Reshaping an antibody against a staphylococcal Lrp/AsnC regulator

The target is an Lrp/AsnC family transcriptional regulator from Staphylococcus, possibly just one domain of it. The site spans helices, loops and a short stretch of strand, mixing hydrophobic and charged side chains.

Target sequence: MPAVRERINKLKDSGIIKNYTIDIDYSALGYDIDIIIEIVIKNNLYKDFKTFIAEQSHVAFCYRISGDSCFLFKARFKTMQDVETFIDILQKYGHTKTHFIFSETV

Starting antibody Fv: VH: EVQLVESGGGVVQPGGSLRLSCVASGFDFLIKQMNWVRQAPGKGLEWVAFVQAISSQKYYAESVRGRFTISRDDSKNTVFLQMDSLRPEDTAIYYCAKLPRLKYQIEDVDIEHHWGQGTLVTVSS VL: QSALTQPASVSGSPGQSITISCTGTSSDIGRLRYVSWYRQHPGEAPKAIIFDRGGVSSGISNRFSGSKFGNTASLTISGLQAEDEADYYCAAGVGIDLYLFGGGTKVTVL

Co-folded model of the target and the binder:
């Protein structure tokens, strides 16, 4: 087994393997609502939005995308009221399109 | 300018209770998660608890779970730490803090770090 | 909970460079994209060491730099000065619910 450990360490040292992670069942933690949001950022608010979204602990990921929208991100919530509050805050930064995730197919 | 001002520290006997307050100003408190961090005399920093923005979800270090309650009042820009069933090992300076929780590195933005001056809690008979 | 491991102390002479390591014992550092560093002089609250924007730290000397590789983060202090004598802590958020501090490193200027 030493040869396998050394091969894995070489991949980590080169940056090919970044992390080992766990897969969390967020519904078991009470996060029953998953949404994907696309947002078109108002002029002069690009940096402010990036700072805002990077510190939101309920945001799973955020990507800069091509097409009509500037960013696409996923967030998790316990209640619909929290979703509404979050979307209202987002209006400061731009126009949003919200997608509720019903289930994960793969 | 950012300010975090803690209050409510003092001397209490084991088994007693205290409530700490932290009033924030100079930043957008509504969208920021807030933390309590403590430092026992001569010891290092120990994270105690945090409360998320928006959802107000609360999280605790194992050492205080079940005894301490963090909460926030967004209308008053205030975060609280209710400390019950206090023990001598809870003796520390308690800091209110905004600590970064970044999932990825971001270019060209300032990362926010804010600390208060601390309030001393002494649990002693 | 997992701990962030720092050396208990590091020393150097004025003008030298020193490095303080911060190592996760599990996936703590490896799952995190950002590790924070704080300096604490005796009797004071911790102050952040901020590296972004080309390595210039607002409110702290540009002699400080940080890096992360694998599950280890490093803080380097170049041109060591007497004022750098303090306790230094690394810190990171882990998952959705935890925040960890390293045990702290006492820096001594000889």

Every structure and binding effect here is computed, not measured. Numbering runs sequentially along each chain, and antibody residues are marked heavy-chain or light-chain. Each round modifies the reference, the best design so far. The first reference is the starting Fv, which has no reliably modelled position on the target.

1. Heavy-chain A53V is predicted to boost binding greatly. The antibody now settles into a defined pose, with this CDR-H2 valine against target F52 and I89. Its extra methyl groups probably supply hydrophobic contact that alanine cannot. This becomes the reference.

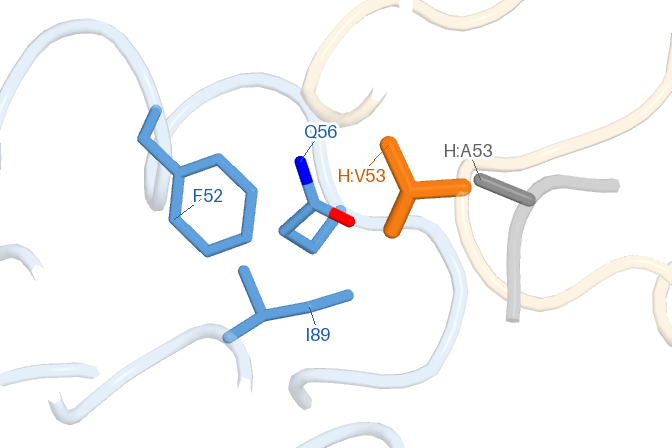
Heavy-chain A53V beside target F52, Q56 and I89, with the old side chain gray, the new one orange and target residues blue. Each close-up shows one of several predicted models, with close polar atoms joined by dashes; only those that persist from model to model count as bonds in the text.

2. Heavy-chain I31T and K103N together give a predicted gain. In CDR-H1, threonine keeps isoleucine's contact with target F52 and adds K92 and Y93. In CDR-H3, lysine only grazed the target, whereas the asparagine residue hydrogen-bonds to the backbone of target A54 and Q56. Either swap could be responsible, and both carry forward.

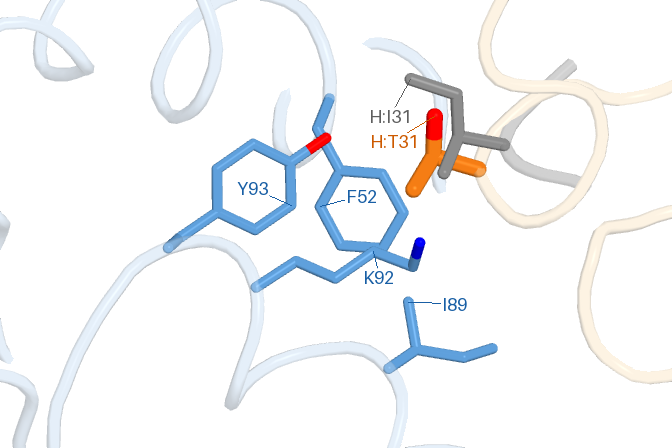
Heavy-chain I31T with target F52, I89, K92 and Y93.

3. With heavy-chain Q52M and V53L, predicted affinity is lower. Methionine rests against target H58 but cannot replace glutamine's hydrogen bonds to target S57 and the E55 backbone. Leucine meets the same target residues as valine, F52 and I89, so its bulk adds no new partner. The reference stands.

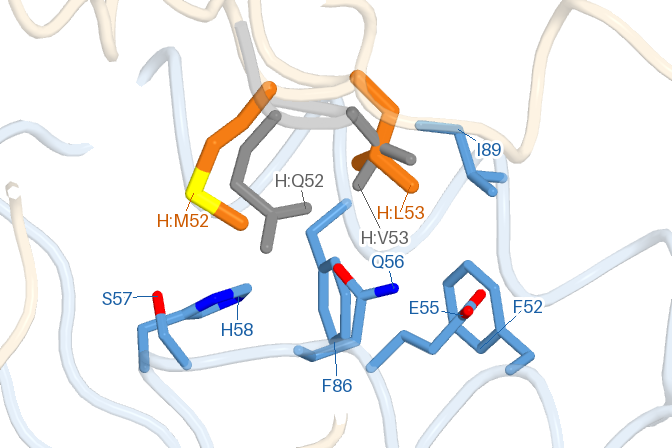
Heavy-chain Q52M and V53L with target F52, E55, S57, H58 and I89.

4. Heavy-chain L99F comes out behind in the prediction and is dropped. Leucine only brushed target E55, and phenylalanine makes no lasting contact. Nearby, heavy-chain L102 and Y104 lose their packing on target E55 and A54, so the ring may disturb the shape of CDR-H3.

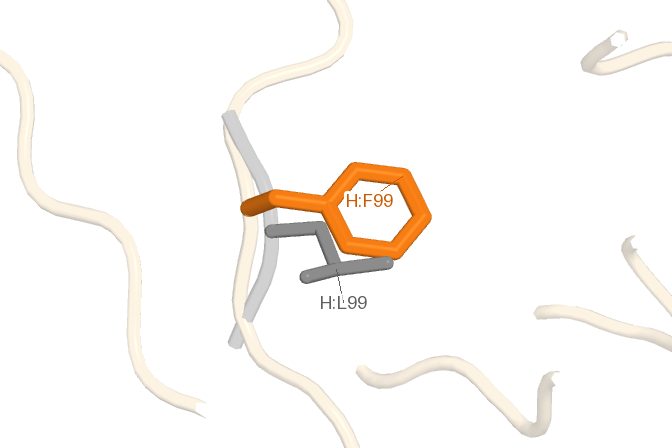
Heavy-chain L99F, with no target residue close enough to draw.

5. Heavy-chain Q52S, V53A, Y104F and V109P are predicted to weaken binding sharply. No reliable pose remains, so there are no new contacts to compare. Undoing the helpful valine of round 1 is the obvious suspect, though the other swaps cannot be cleared. None is kept.

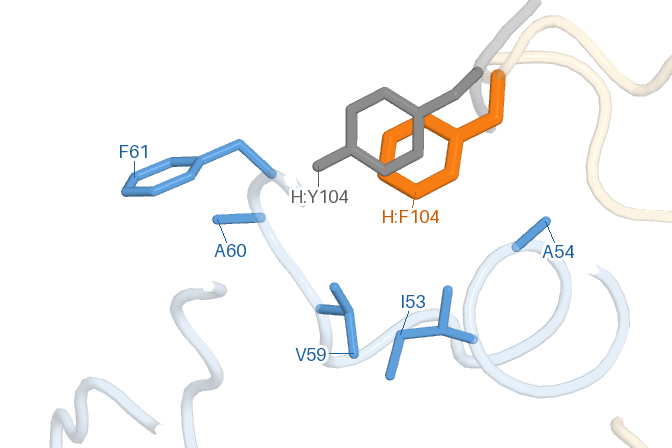
Heavy-chain Y104F with target A54, V59, A60 and F61.

6. Heavy-chain D28T and L99Y bring a predicted loss, leaving the reference unchanged. Aspartate formed a salt bridge with target K92, which neutral threonine hardly reaches. Tyrosine finds no stable partner, and heavy-chain K98 loses its salt bridge to target E55. The missing charge pairs plausibly explain the result.

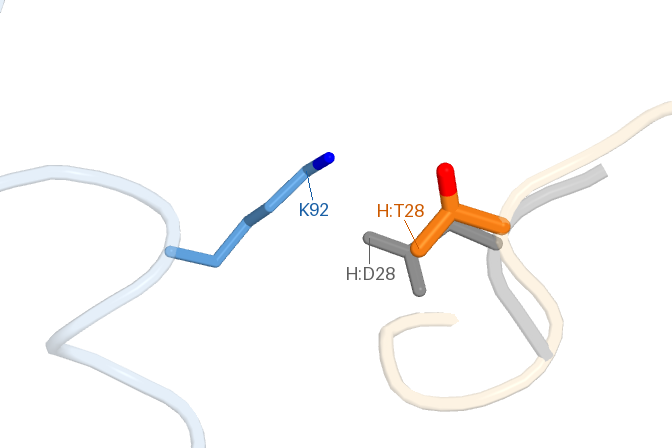
Heavy-chain D28T with target K92.

7. Heavy-chain L30W, L99E, N103T and Y104D are predicted to diminish binding greatly. Tryptophan adds target K92 to leucine's I89 contact, and threonine keeps the backbone bond to target A54. But neither new acid engages the target, the pose shifts, and tyrosine's hydrogen bonds to the backbone of target V59 and A60 vanish. That largely nonpolar patch probably suits a ring better than a charge. The set is discarded.

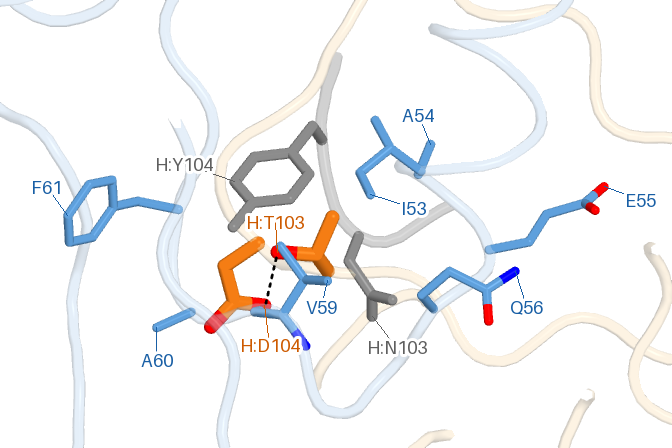
Heavy-chain N103T and Y104D with target A54, Q56, V59 and A60.

8. Heavy-chain L30F and I106M, with light-chain R33G, leave predicted affinity about level. Phenylalanine extends from target I89 to K92, and methionine from target A54 to K50. Lost packing by heavy-chain D28 and T31 may offset those additions. The light-chain position has no sustained contact either way. The reference stays.

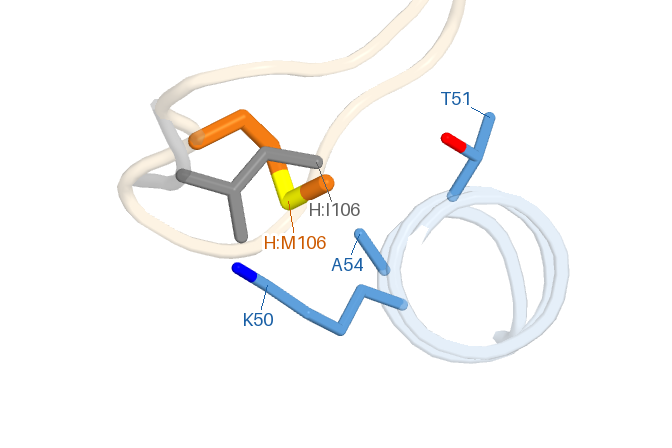
Heavy-chain I106M with target K50, T51 and A54.

9. Heavy-chain V53Y, L99Q and D108E produce a large predicted loss, and the antibody again lacks a dependable pose. Tyrosine may be too big for valine's place against target F52 and I89. The other swaps alter a sensitive loop position and an aspartate that paired with target K47, so the cause is unresolved. All are dropped.

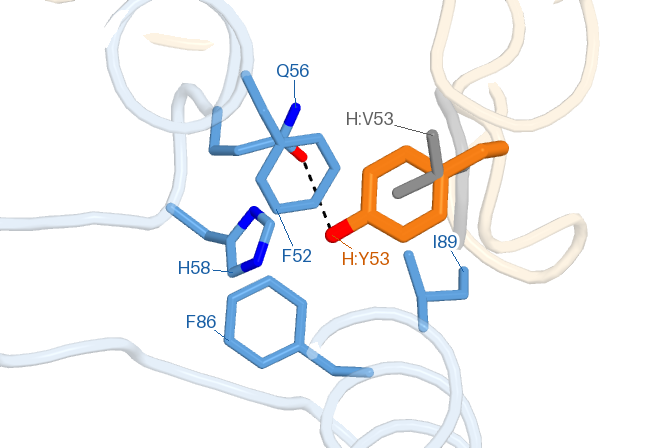
Heavy-chain V53Y with target F52, Q56, F86 and I89.

10. With heavy-chain T31V, I54L, S56D and Y104F, predicted affinity is much lower. Valine keeps threonine's partners, and leucine adds target H58 and F77. However, serine's hydrogen bond to target D82 gives way to two negative charges close together, a likely source of repulsion. Phenylalanine also loses tyrosine's bonds to the target backbone. The reference holds.

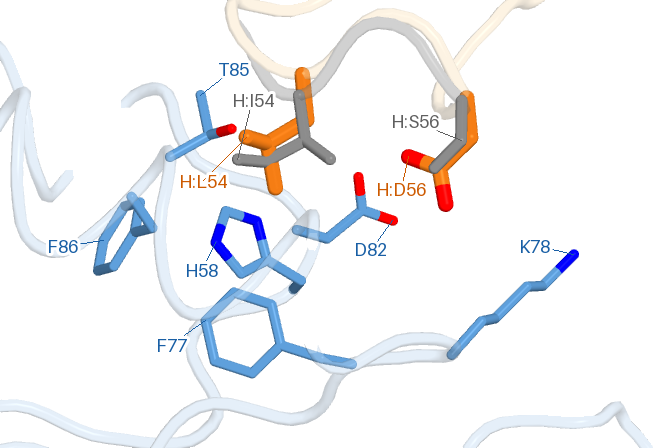
Heavy-chain I54L and S56D with target H58, F77, D82, T85 and F86.

11. Heavy-chain Q52D, I54V, Q57E and Y104F are predicted to strengthen binding. Glutamate hydrogen-bonds to and packs against target Y31, which glutamine merely skimmed. Phenylalanine now lies across target A54, V59, A60 and F61, so tyrosine's hydroxyl looks dispensable in this setting. Valine retains target D82, T85 and F86, while aspartate gives up glutamine's hydrogen bonds. No single swap can be credited, and all four enter the reference.

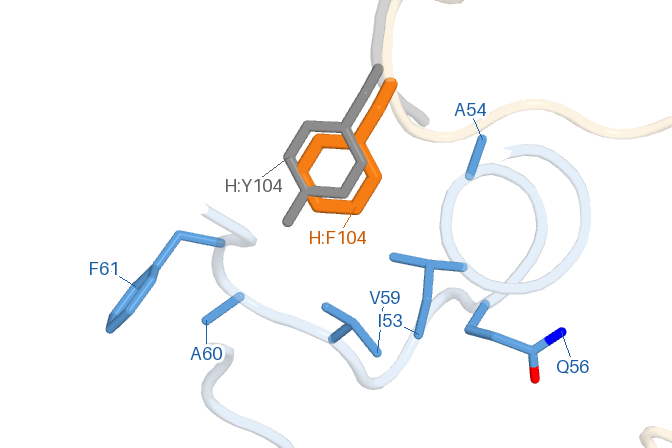
Heavy-chain Y104F with target A54, V59, A60 and F61.

12. Heavy-chain T31W falls far behind in the prediction and is not kept. Tryptophan holds target F52 and reaches I89, but loses K92 and Y93. The pose shifts, taking heavy-chain V53 off target I89 and heavy-chain V54 off target D82 and T85. The large ring seems to pry neighbouring contacts apart.

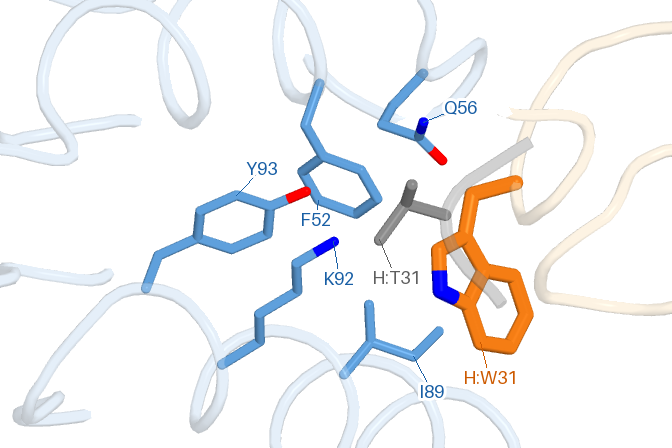
Heavy-chain T31W with target F52, I89, K92 and Y93.

13. Heavy-chain V53G, V109I and D110S cause a steep predicted loss. Isoleucine adds target K50, and the serine residue gains a backbone hydrogen bond with target T51. Glycine, though, has no side chain to offer target F52 and I89, and heavy-chain V54 and S56 both lose target D82. The missing valine probably unseats CDR-H2. The reference is unchanged.

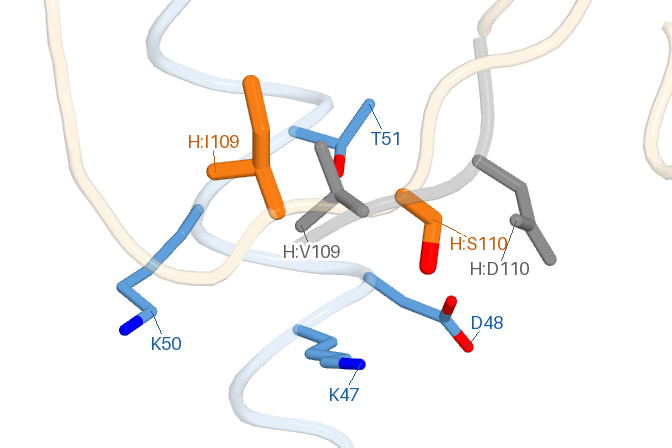
Heavy-chain V109I and D110S with target K50 and T51.

14. Heavy-chain D28T, V54I, E57D and I111V are predicted to diminish binding. Isoleucine at heavy-chain 54 adds target H58 and F77, aspartate preserves the bond to target Y31, and valine at heavy-chain 111 sheds only a faint contact. As in round 6, threonine gives up the salt bridge to target K92, the clearest suspect. These swaps are set aside.

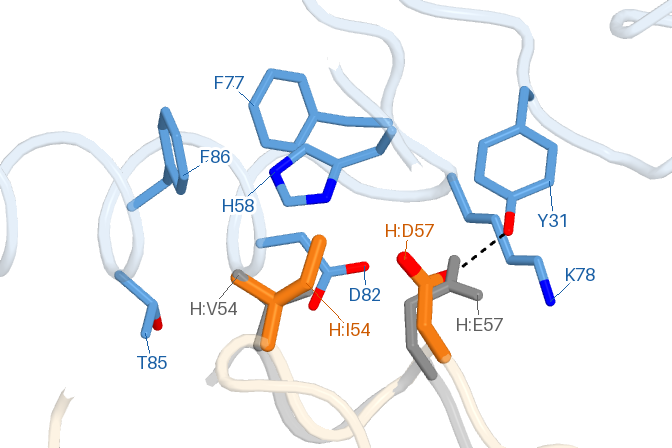
Heavy-chain V54I and E57D with target Y31, H58, F77, D82, T85 and F86.

15. Heavy-chain P100L makes little difference to predicted binding. Proline scarcely met target E55 and leucine makes no consistent contact, suggesting this position contributes little directly. The reference keeps proline.

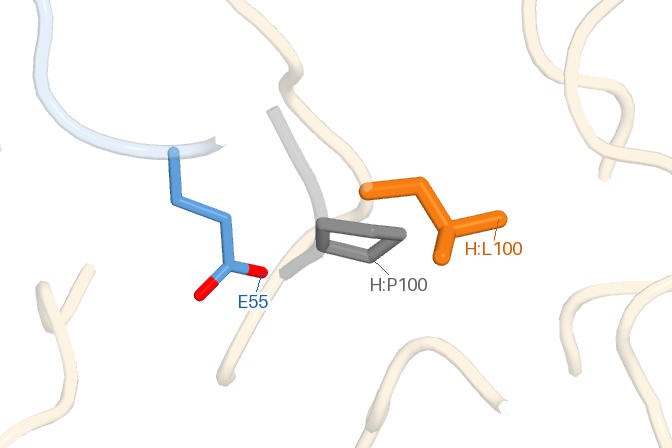
Heavy-chain P100L with target E55.

16. Heavy-chain Q33N, S55G and D110T come out ahead in the prediction. Asparagine keeps glutamine's hydrogen bond to the target E55 backbone, glycine loses a marginal touch on target D82, and threonine stays at the fringe of target T51. Heavy-chain E57 gains packing on target H58, but these modest changes do not clearly explain the gain. All three carry forward.

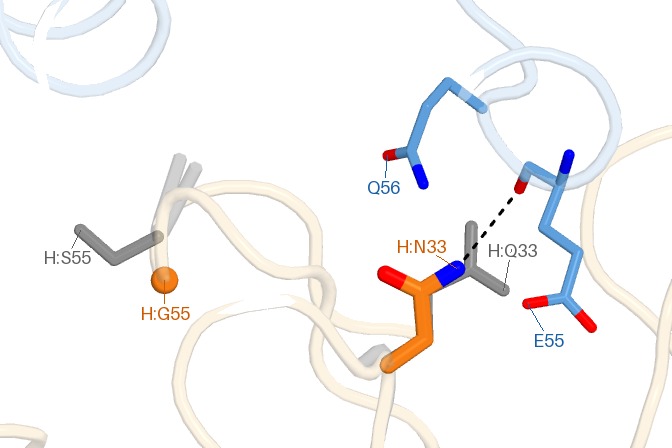
Heavy-chain Q33N and S55G with target E55 and Q56.

The round 16 design is the best overall, with a confidently modelled interface and far stronger predicted binding than the start. It combines the swaps from rounds 1, 2, 11 and 16.

Final Fv: VH: EVQLVESGGGVVQPGGSLRLSCVASGFDFLTKNMNWVRQAPGKGLEWVAFVDVVGSEKYYAESVRGRFTISRDDSKNTVFLQMDSLRPEDTAIYYCAKLPRLNFQIEDVTIEHHWGQGTLVTVSS VL: QSALTQPASVSGSPGQSITISCTGTSSDIGRLRYVSWYRQHPGEAPKAIIFDRGGVSSGISNRFSGSKFGNTASLTISGLQAEDEADYYCAAGVGIDLYLFGGGTKVTVL

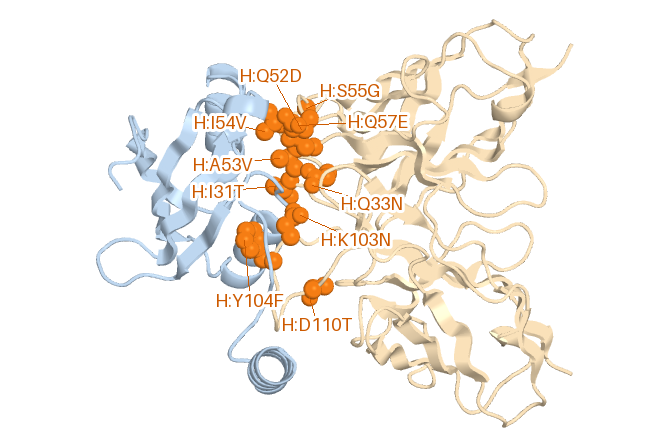
The whole final complex, with the target pale blue, the antibody pale orange and side chains that differ from the start as orange spheres.

So what does this target want? The predictions favor an interface carried by the heavy chain, with compact side chains against the target's helices. Heavy-chain V53 on target F52 and I89 has the clearest support. Around it, heavy-chain L30 meets target I89, heavy-chain T31 meets target F52, K92 and Y93, and heavy-chain V54 meets target D82, T85 and F86. In CDR-H3, the favored arrangement has heavy-chain F104 across target A54 and V59 to F61, with hydrophobic support from heavy-chain L102, I106 and V109.

The favored polar contacts are salt bridges from heavy-chain D28 to target K92 and from heavy-chain K98 to target E55. Hydrogen bonds run from heavy-chain S56 to target D82, from heavy-chain E57 to target Y31, and from heavy-chain N33 and N103 to the target backbone at E55 and A54.

The predictions argue against tryptophan at heavy-chain 31 and phenylalanine at heavy-chain 99. With less certainty, because those swaps came in groups, they also disfavor shrinking or enlarging heavy-chain V53, neutralizing heavy-chain D28, and placing an acid at heavy-chain 56 or 104.